# Designing a minibinder against a rickettsial acyltransferase

A surface built from a strand, a loop and a helix poses a mixed chemical problem: its nonpolar side chains lie among backbone and polar groups that need new hydrogen-bond partners once water is displaced. The site considered here belongs to acyl-[acyl-carrier-protein]--UDP-N-acetylglucosamine O-acyltransferase from the spotted fever group, possibly represented by a single domain.

Target sequence: MSIVIKTLEKNTVVKEIDLYGSNLSNDDIKNLSKIVKLNQISHLNLNSTSLDSEKIKILIEALADNTSLEYLSLNSIALKIEDLRILIDAIKNHPNLSSLALGSSAVGNKGAAIISELFHSKLPLKSLDIGQMNITAEGIDVIANNISSAKLMSLNLGYNNLRNEGVIKLLHALMANQYIIKN

Starting 71-residue minibinder: MKREKIVNLGKKSLRIIRYVDDDGKRELMIEIKDIDSDDVDLVVYVLPDEEDEADNDEQLEEIEESVRKIN

Modelled complex:
């Protein structure tokens, strides 16, 4: 562990870390946390890593101290509502995070409401992936009511349960969005 | 199999695109851009539920009509 930390701490060239599908131990997450706190990486992909709540909390503590990340992907890690709440609170004031993927965690409409808080935050969010999260047309109301404050360039809502009703609600909100339509 | 509707909203266009990809999955994309530009201001991916019936021209016509009623 300490040899790996010393090697990574001296690496000022690595900007992107892709750990897709990796089986991460507690020590791996603690090492990753130290790297994240160095404020040098811009991209972190943890898709499909199956992090338990203990590992997620260690990661979130590091994210709260981070200022360098531009891209964070946590697709298919089965986030629970409790962990989602902590994550959103930790990143909502992040100065550089512009791309966030949280898809394939079945957090439902309650999760959508928590995530929508980012639309009113200082987060410079341009790209948001919330696909396959069991969001329904009712959950779209929360997103639609809050998206007018966001300057998103990309929103993925795929594989949710929106139906035509949800799509129409979203379109009406987008047409009312002064940051998208007026400009 | 690609179907689209374009609605002009003054200086912007709203493009609603439905297609089936090579894996047979239905996809719905909403694109907003300046009428005079190829630069896209916003893209929203809304893939229909695989078990839903909303994969025909009726979906696009309903959506287009709803958009026009606001304007």
């Amino acid at each position: 562990m300490s040899i790996v930390i010393k090697t990574l701490e001296k690496n000022t060239v690595v900007k992107e870390i892709d750990l897709y599908g990796s089986n991460l131990s507690n020590d791996d997450i603690k090492n990753l946390s130290k790297i994240v706190k160095l404020n040098q990486i811009s991209h972190l992909n943890l898709n499909s890593t199956s992090l338990d709540s203990e590992k997620i909390k260690i990661l979130i503590e590091a994210l709260a101290d981070n200022t360098s990340l531009e891209y964070l992907s946590l697709n298919s890690i089965a986030l629970k509502i409790e962990d989602l709440r902590i994550l959103i609170d930790a990143i909502k004031n992040h100065p550089n995070l512009s791309s966030l993927a949280l898809g394939s965690s079945a957090v439902g409409n309650k999760g959508a409401a928590i995530i929508s808080e980012l639309f009113h935050s200082k987060l410079p969010l341009k790209s948001l992936d919330i696909g396959q999260m069991n969001i329904t047309a009712e959950g779209i109301d929360v997103i639609a009511n809050n998206i007018s404050s966001a300057k998103l360039m990309s929103l993925n809502l795929g594989y949710n349960n929106l139906r035509n009703e949800g799509v129409i609600k979203l379109l009406h909100a987008l047409m009312a969005n002064q940051y998208i339509i007026k400009n | 199999m690609k179907r689209e509707k374009i609605v002009n909203l003054g200086k912007k266009s709203l493009r609603i695109i439905r297609y089936v990809d090579d894996d047979g999955k239905r996809e719905l994309m909403i694109e907003i851009k300046d009428i005079d530009s190829d630069d896209v201001d916003l893209v929203v991916y809304v893939l229909p539920d695989e078990e839903d019936e909303a994969d025909n021209d009726e979906q696009l016509e309903e959506i287009e009509e709803s958009v026009r009623k606001i304007n």

All structures and binding outcomes below are computer predictions, not measurements. Each mutant is made from, and compared with, the best design so far, called the incumbent. Residues numbered above 150 belong to the target, and all others to the binder.

## The fourth strand and its nonpolar neighbours

The first mutant combines V44Y and I70L. Val44, on the binder's fourth strand, rests against the target's Leu155, while Ile70 meets His172 and Met175. Predicted affinity falls, and the starting design stays. No reliable bound arrangement emerges; tyrosine may be too bulky here, although I70L could also be responsible.

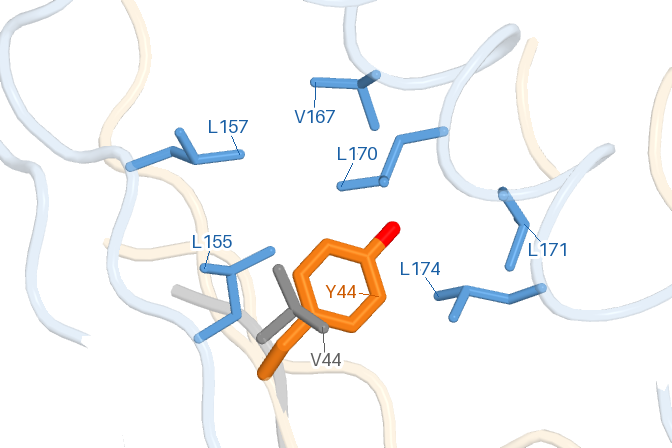
V44Y near target Leu155, Leu170 and Leu174, with the old side chain gray, the new one orange and target residues blue. The close-ups each come from a single predicted structure, whose polar contacts are dashed; the text goes by what most predictions agree on, which may be fewer bonds.

Next come L14I and V46L, replacing a leucine that touches Leu171 and a valine that touches Leu162 and Val167. This mutant is expected to be a stronger binder and becomes the incumbent. Ile14 now meets Met175, and Leu46 spans Leu157 and Val167. Leucine's longer reach may fill this nonpolar patch better, but neither substitution is tested alone.

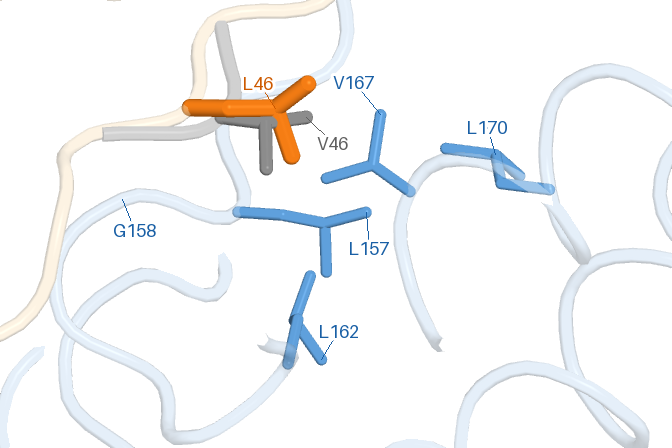
V46L among target Leu157, Leu162 and Val167.

L9A shortens a side chain lying against Met175. It accompanies Y45L, at a tyrosine that touches Asn156 and forms backbone hydrogen bonds with Leu155, Leu157 and Gly158. The pair is predicted to be severely damaging and is discarded. With no dependable complex to inspect, lost side-chain packing at either position is only a plausible cause.

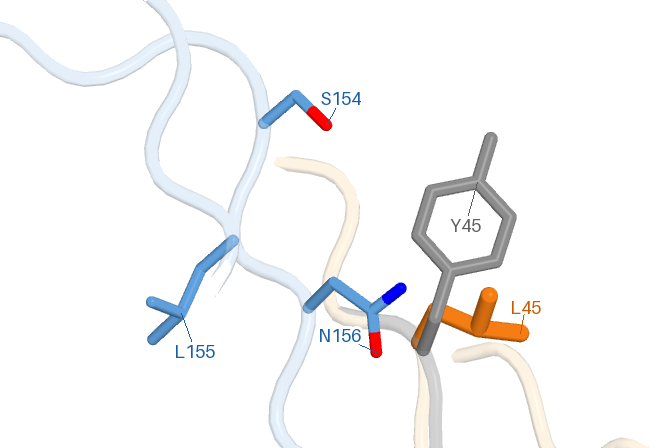
Y45L beside target Ser154, Leu155 and Asn156.

## The loop after the strand and the strand's beginning

E53D shortens an acidic loop residue that has no persistent target contact. The substitution is predicted to be tolerated, without clear benefit, and is not kept. Asp53 also stays clear of the target, and a new backbone hydrogen bond between Leu9 and Tyr179 brings no evident advantage.

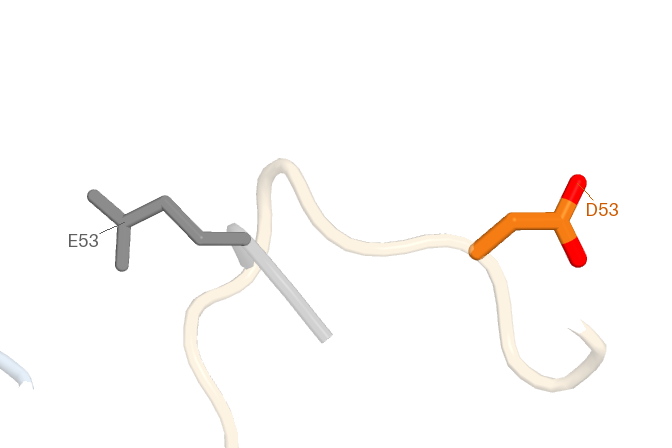
E53D, with the old binder overlaid on the new pose and no target residue near enough to draw.

L46R puts a charge where leucine touches Leu157 and Val167, while E62Q neutralizes a helix glutamate that hydrogen-bonds to Asn164 and lies against Ile168. Predicted affinity falls sharply, so the incumbent stands. The binder cannot be placed with confidence. Burying arginine among nonpolar groups is the likelier problem, though E62Q may contribute.

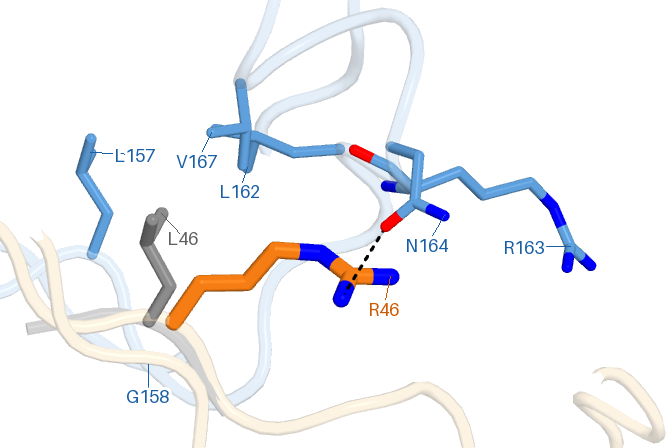
L46R near target Leu157, Leu162, Arg163 and Val167.

The same leucine changes in L46H, paired with E53M at the noncontacting glutamate. A weaker binder is expected, and neither substitution is retained. His46 keeps Val167 but loses Leu157, Tyr45 loses its backbone bond to Gly158, and Met53 makes no lasting contact. A polar ring probably suits this patch less well than leucine.

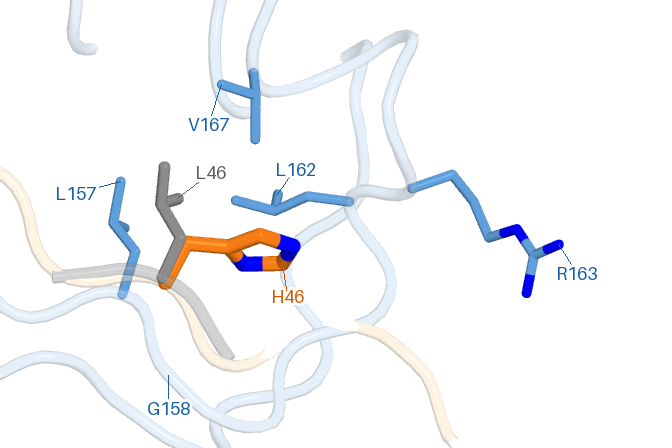
L46H near target Leu157, Gly158 and Val167.

L42D replaces a leucine nestled among Leu152, Met153, Ser154, Leu174 and Tyr179, and L47I alters one that leans on Tyr159. Together they are predicted to be highly damaging and are dropped. No credible binding geometry results. A carboxylate would be costly to bury in the largely hydrophobic surroundings of position 42, but its effect is not separated from that of L47I.

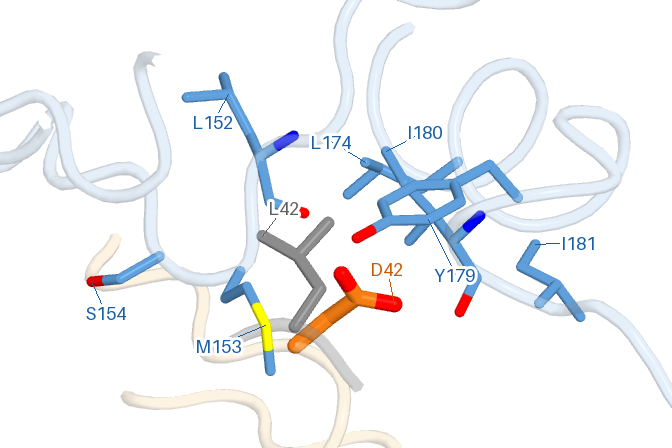
L42D among target Leu152, Met153, Leu174 and Tyr179.

L47A alone trims the leucine beside Tyr159 to a methyl group. Predicted affinity rises, and this mutant takes over as incumbent. Ala47 still touches Tyr159 and adds a backbone-to-backbone hydrogen bond with it. The smaller side chain probably lets the main chains approach, extending the pairing along the strand.

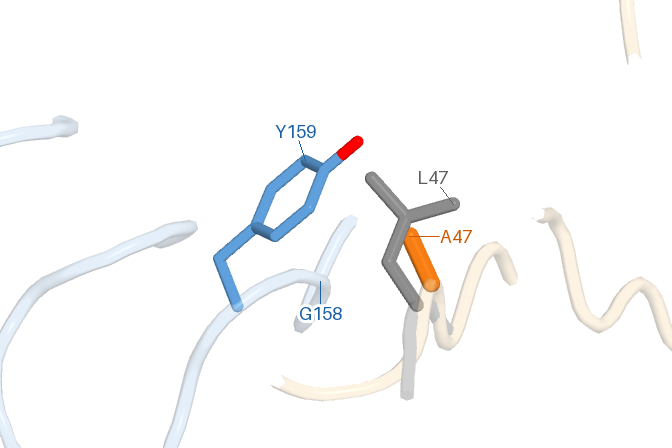
L47A beside target Gly158 and Tyr159.

E53D returns on this background, where Glu53 still lacks a steady partner. This time the mutant is expected to bind more weakly and is set aside. Asp53 remains out of contact, but the bond between Ala47 and Tyr159 disappears. An indirect effect on loop shape is possible; the contacts do not show how it would arise.

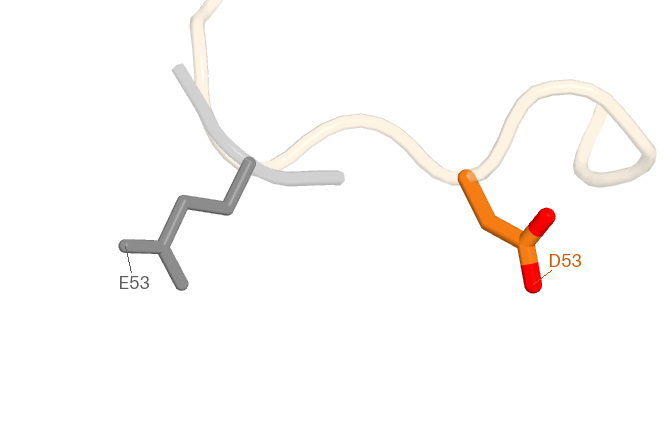
E53D, with the old binder superposed on the new pose and no target residue within drawing range.

D39E and A54L enlarge two loop residues, neither in regular contact with the target. Predicted affinity is essentially unchanged, and the incumbent remains. Glu39 finds no partner and Leu54 only grazes Asn164, so the added atoms apparently contribute little.

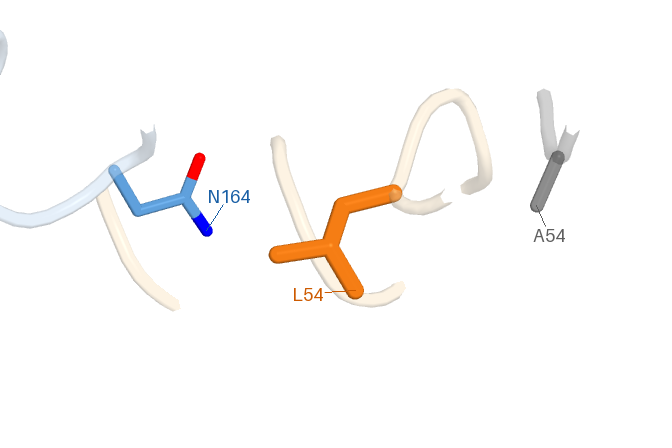
A54L near target Asn164, with the old binder overlaid on the new pose.

L42N exchanges the leucine contacting Leu152, Met153, Ser154 and Leu174 for a neutral amide of similar size. The substitution is predicted to be severely damaging and is rejected. As with aspartate, no trustworthy complex is obtained. Since this change stands alone, it suggests that position 42 needs a hydrophobic side chain, and that merely avoiding charge is insufficient.

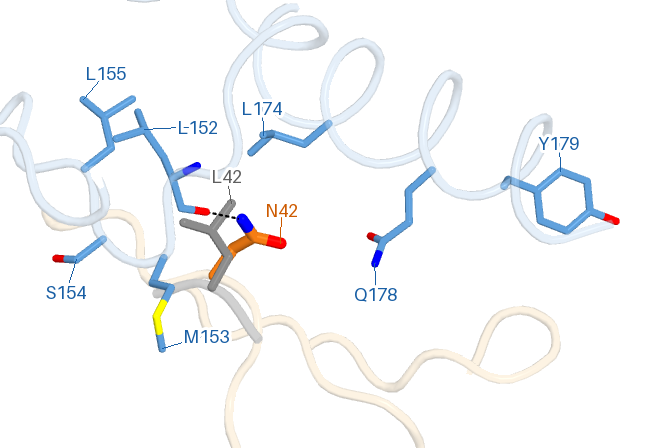
L42N among target Leu152, Met153, Ser154 and Leu174.

## The strand and loop together

V44I, D49T, E53D and A54L arrive in one mutant. Val44 only brushes Leu155, Leu170 and Leu174, Asp49 lightly touches Asn160 and Asn161, and Glu53 and Ala54 have no consistent contacts. The combination is predicted to be advantageous, and all four substitutions are carried forward. Ile44 sits firmly against Leu155 and Leu170, and Thr49 meets Tyr159, while Asp53 and Leu54 make no steady contact. Better packing at 44 and 49 is a reasonable explanation, though individual credit cannot be assigned.

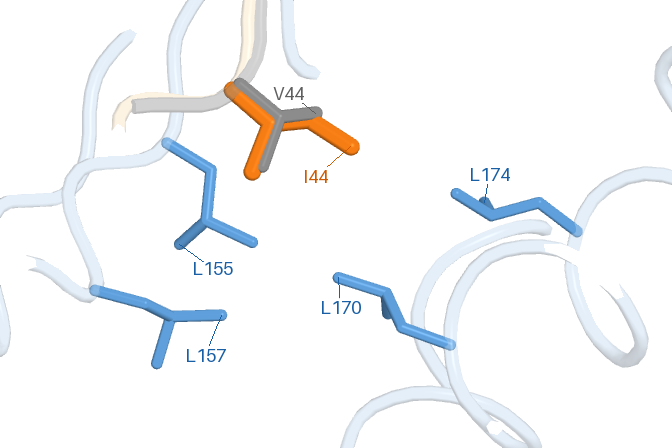
V44I among target Leu155, Leu157, Leu170 and Leu174.

L9V shortens the leucine on Met175, and I44V reverts the isoleucine on Leu155 and Leu170. Predicted affinity falls, leaving the incumbent in place. Val9 still reaches Met175, but Val44 loses Leu170, and a new hydrogen bond from Glu27 to Tyr159 does not compensate. This supports a role for isoleucine's extra carbon, although L9V may share the cost.

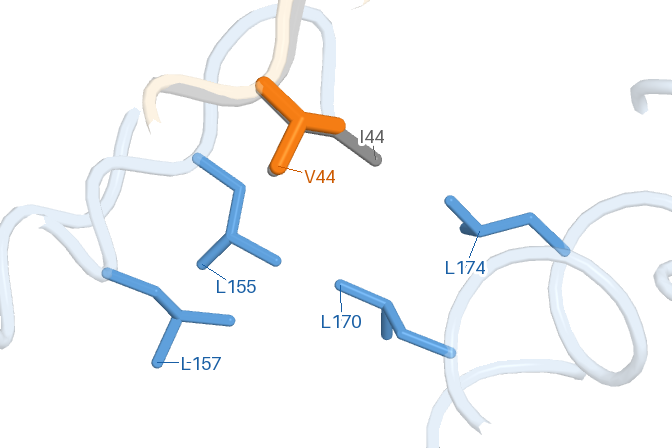
I44V near target Leu155 and Leu170.

## The helix and the adjoining strand

On the binder's helix, Q59N shortens a glutamine hydrogen-bonded to Asn164, and V67L enlarges a valine touching Leu171. The mutant is expected to be a stronger binder and replaces the incumbent. Both residues keep their partners, and the contact changes lie elsewhere. Glu51 gains a backbone hydrogen bond to Arg163, and Asp52 touches Asn161 and bonds to the Leu162 backbone. Meanwhile Leu28, Ile44 and Leu46 lose Val167, Leu155 and Leu157, respectively. The binder may settle differently, trading some packing for polar loop contacts.

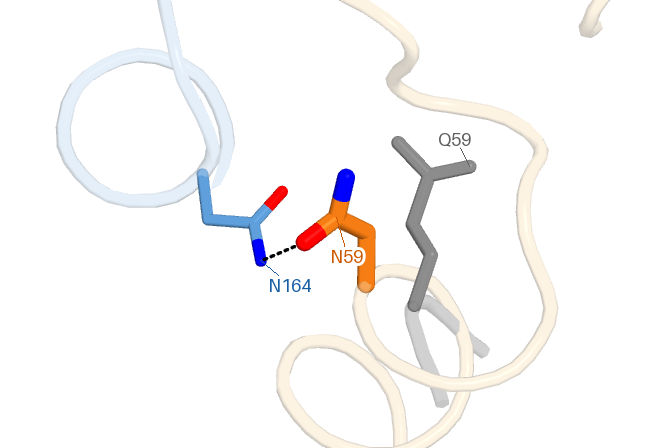
Q59N beside target Asn164.

Y45N removes the ring that lies on Asn156, and E62D shortens the glutamate bonded to Asn164. The pair is predicted to be damaging and is not adopted. Asn45 preserves the backbone bonds and the Asn156 contact, but Asp62 only skims Asn164 and Ile168, and Asn59 and Ile63 also lose Asn164. The nonpolar contacts just given up return, yet apparently cannot offset the helix's looser hold.

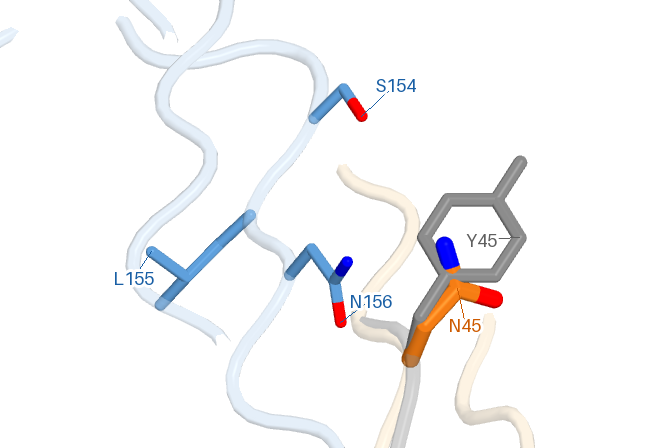
Y45N beside target Ser154, Leu155 and Asn156.

V43Y changes a residue whose backbone pairs with Met153 and Leu155. With it come the reversions L46V, A47L and T49D, where Leu46 touches Val167, Ala47 bonds to Tyr159 and Thr49 lies against that tyrosine. Predicted affinity falls steeply, and the mutant is discarded. Tyr43 keeps the pairing, and Val46 meets Leu162 and Val167. However, Leu47 lacks the backbone bond to Tyr159, Asp49 only brushes Asn160 and Asn161, and the recent gains of Glu51 and Asp52 vanish. Disruption of the loop is the likely cause, though V43Y cannot be excluded.

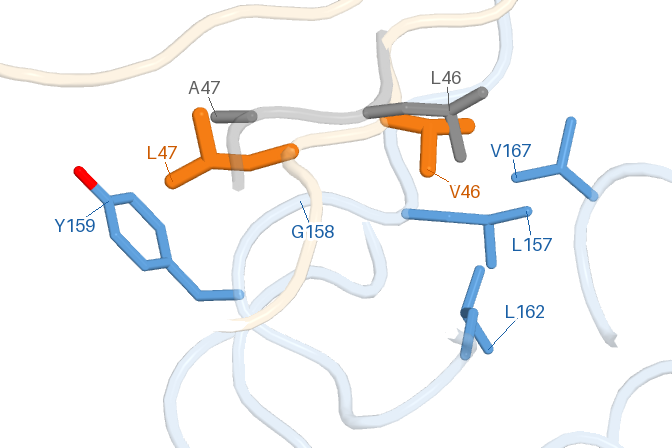
L46V and A47L near target Gly158, Tyr159, Leu162 and Val167.

## The assembled interface

The best design carries L14I, V44I, V46L, L47A, D49T, E53D, A54L, Q59N and V67L. It is predicted to bind far more strongly than the starting design, with a confidently modelled interface.

Final sequence: MKREKIVNLGKKSIRIIRYVDDDGKRELMIEIKDIDSDDVDLVIYLAPTEEDDLDNDENLEEIEESLRKIN

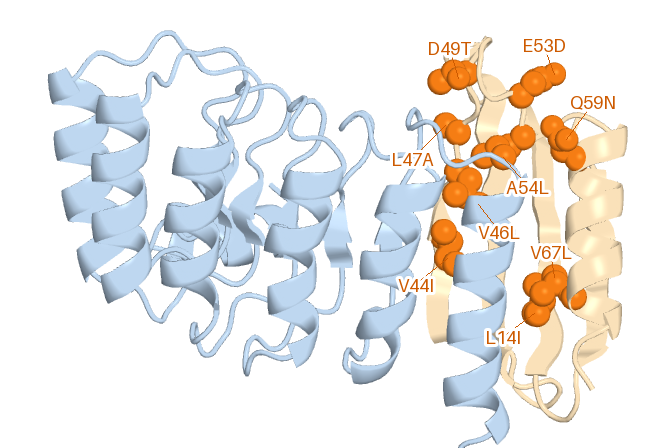
The final complex, with the target pale blue, the binder pale orange and side chains that differ from the start as orange spheres.

The predictions favor a binder whose backbone at positions 43, 45 and 47 pairs with the target from Met153 to Tyr159. Aliphatic side chains alternate with these positions: Leu42 near Leu152 and Leu174, Ile44 against Leu170, and Leu46 against Val167. Alanine at 47 leaves room for the bond to Tyr159. The clearest evidence concerns positions 42 and 47, where substitutions are tested singly.

Around this core, the models favor nonpolar residues at 9, 14, 30, 32, 63, 67 and 70 to cover the target helix from Val167 to Met175. Polar partners complete the interface, with Asp52 forming a salt bridge to Arg163, Asn59 and Glu62 bonding to Asn164, and Ser66 bonding to His172.

The predictions argue against polar or charged side chains at 42 and 46, and against leucine at 47. More tentatively, they disfavor tyrosine at 44 and a shorter acid at 62.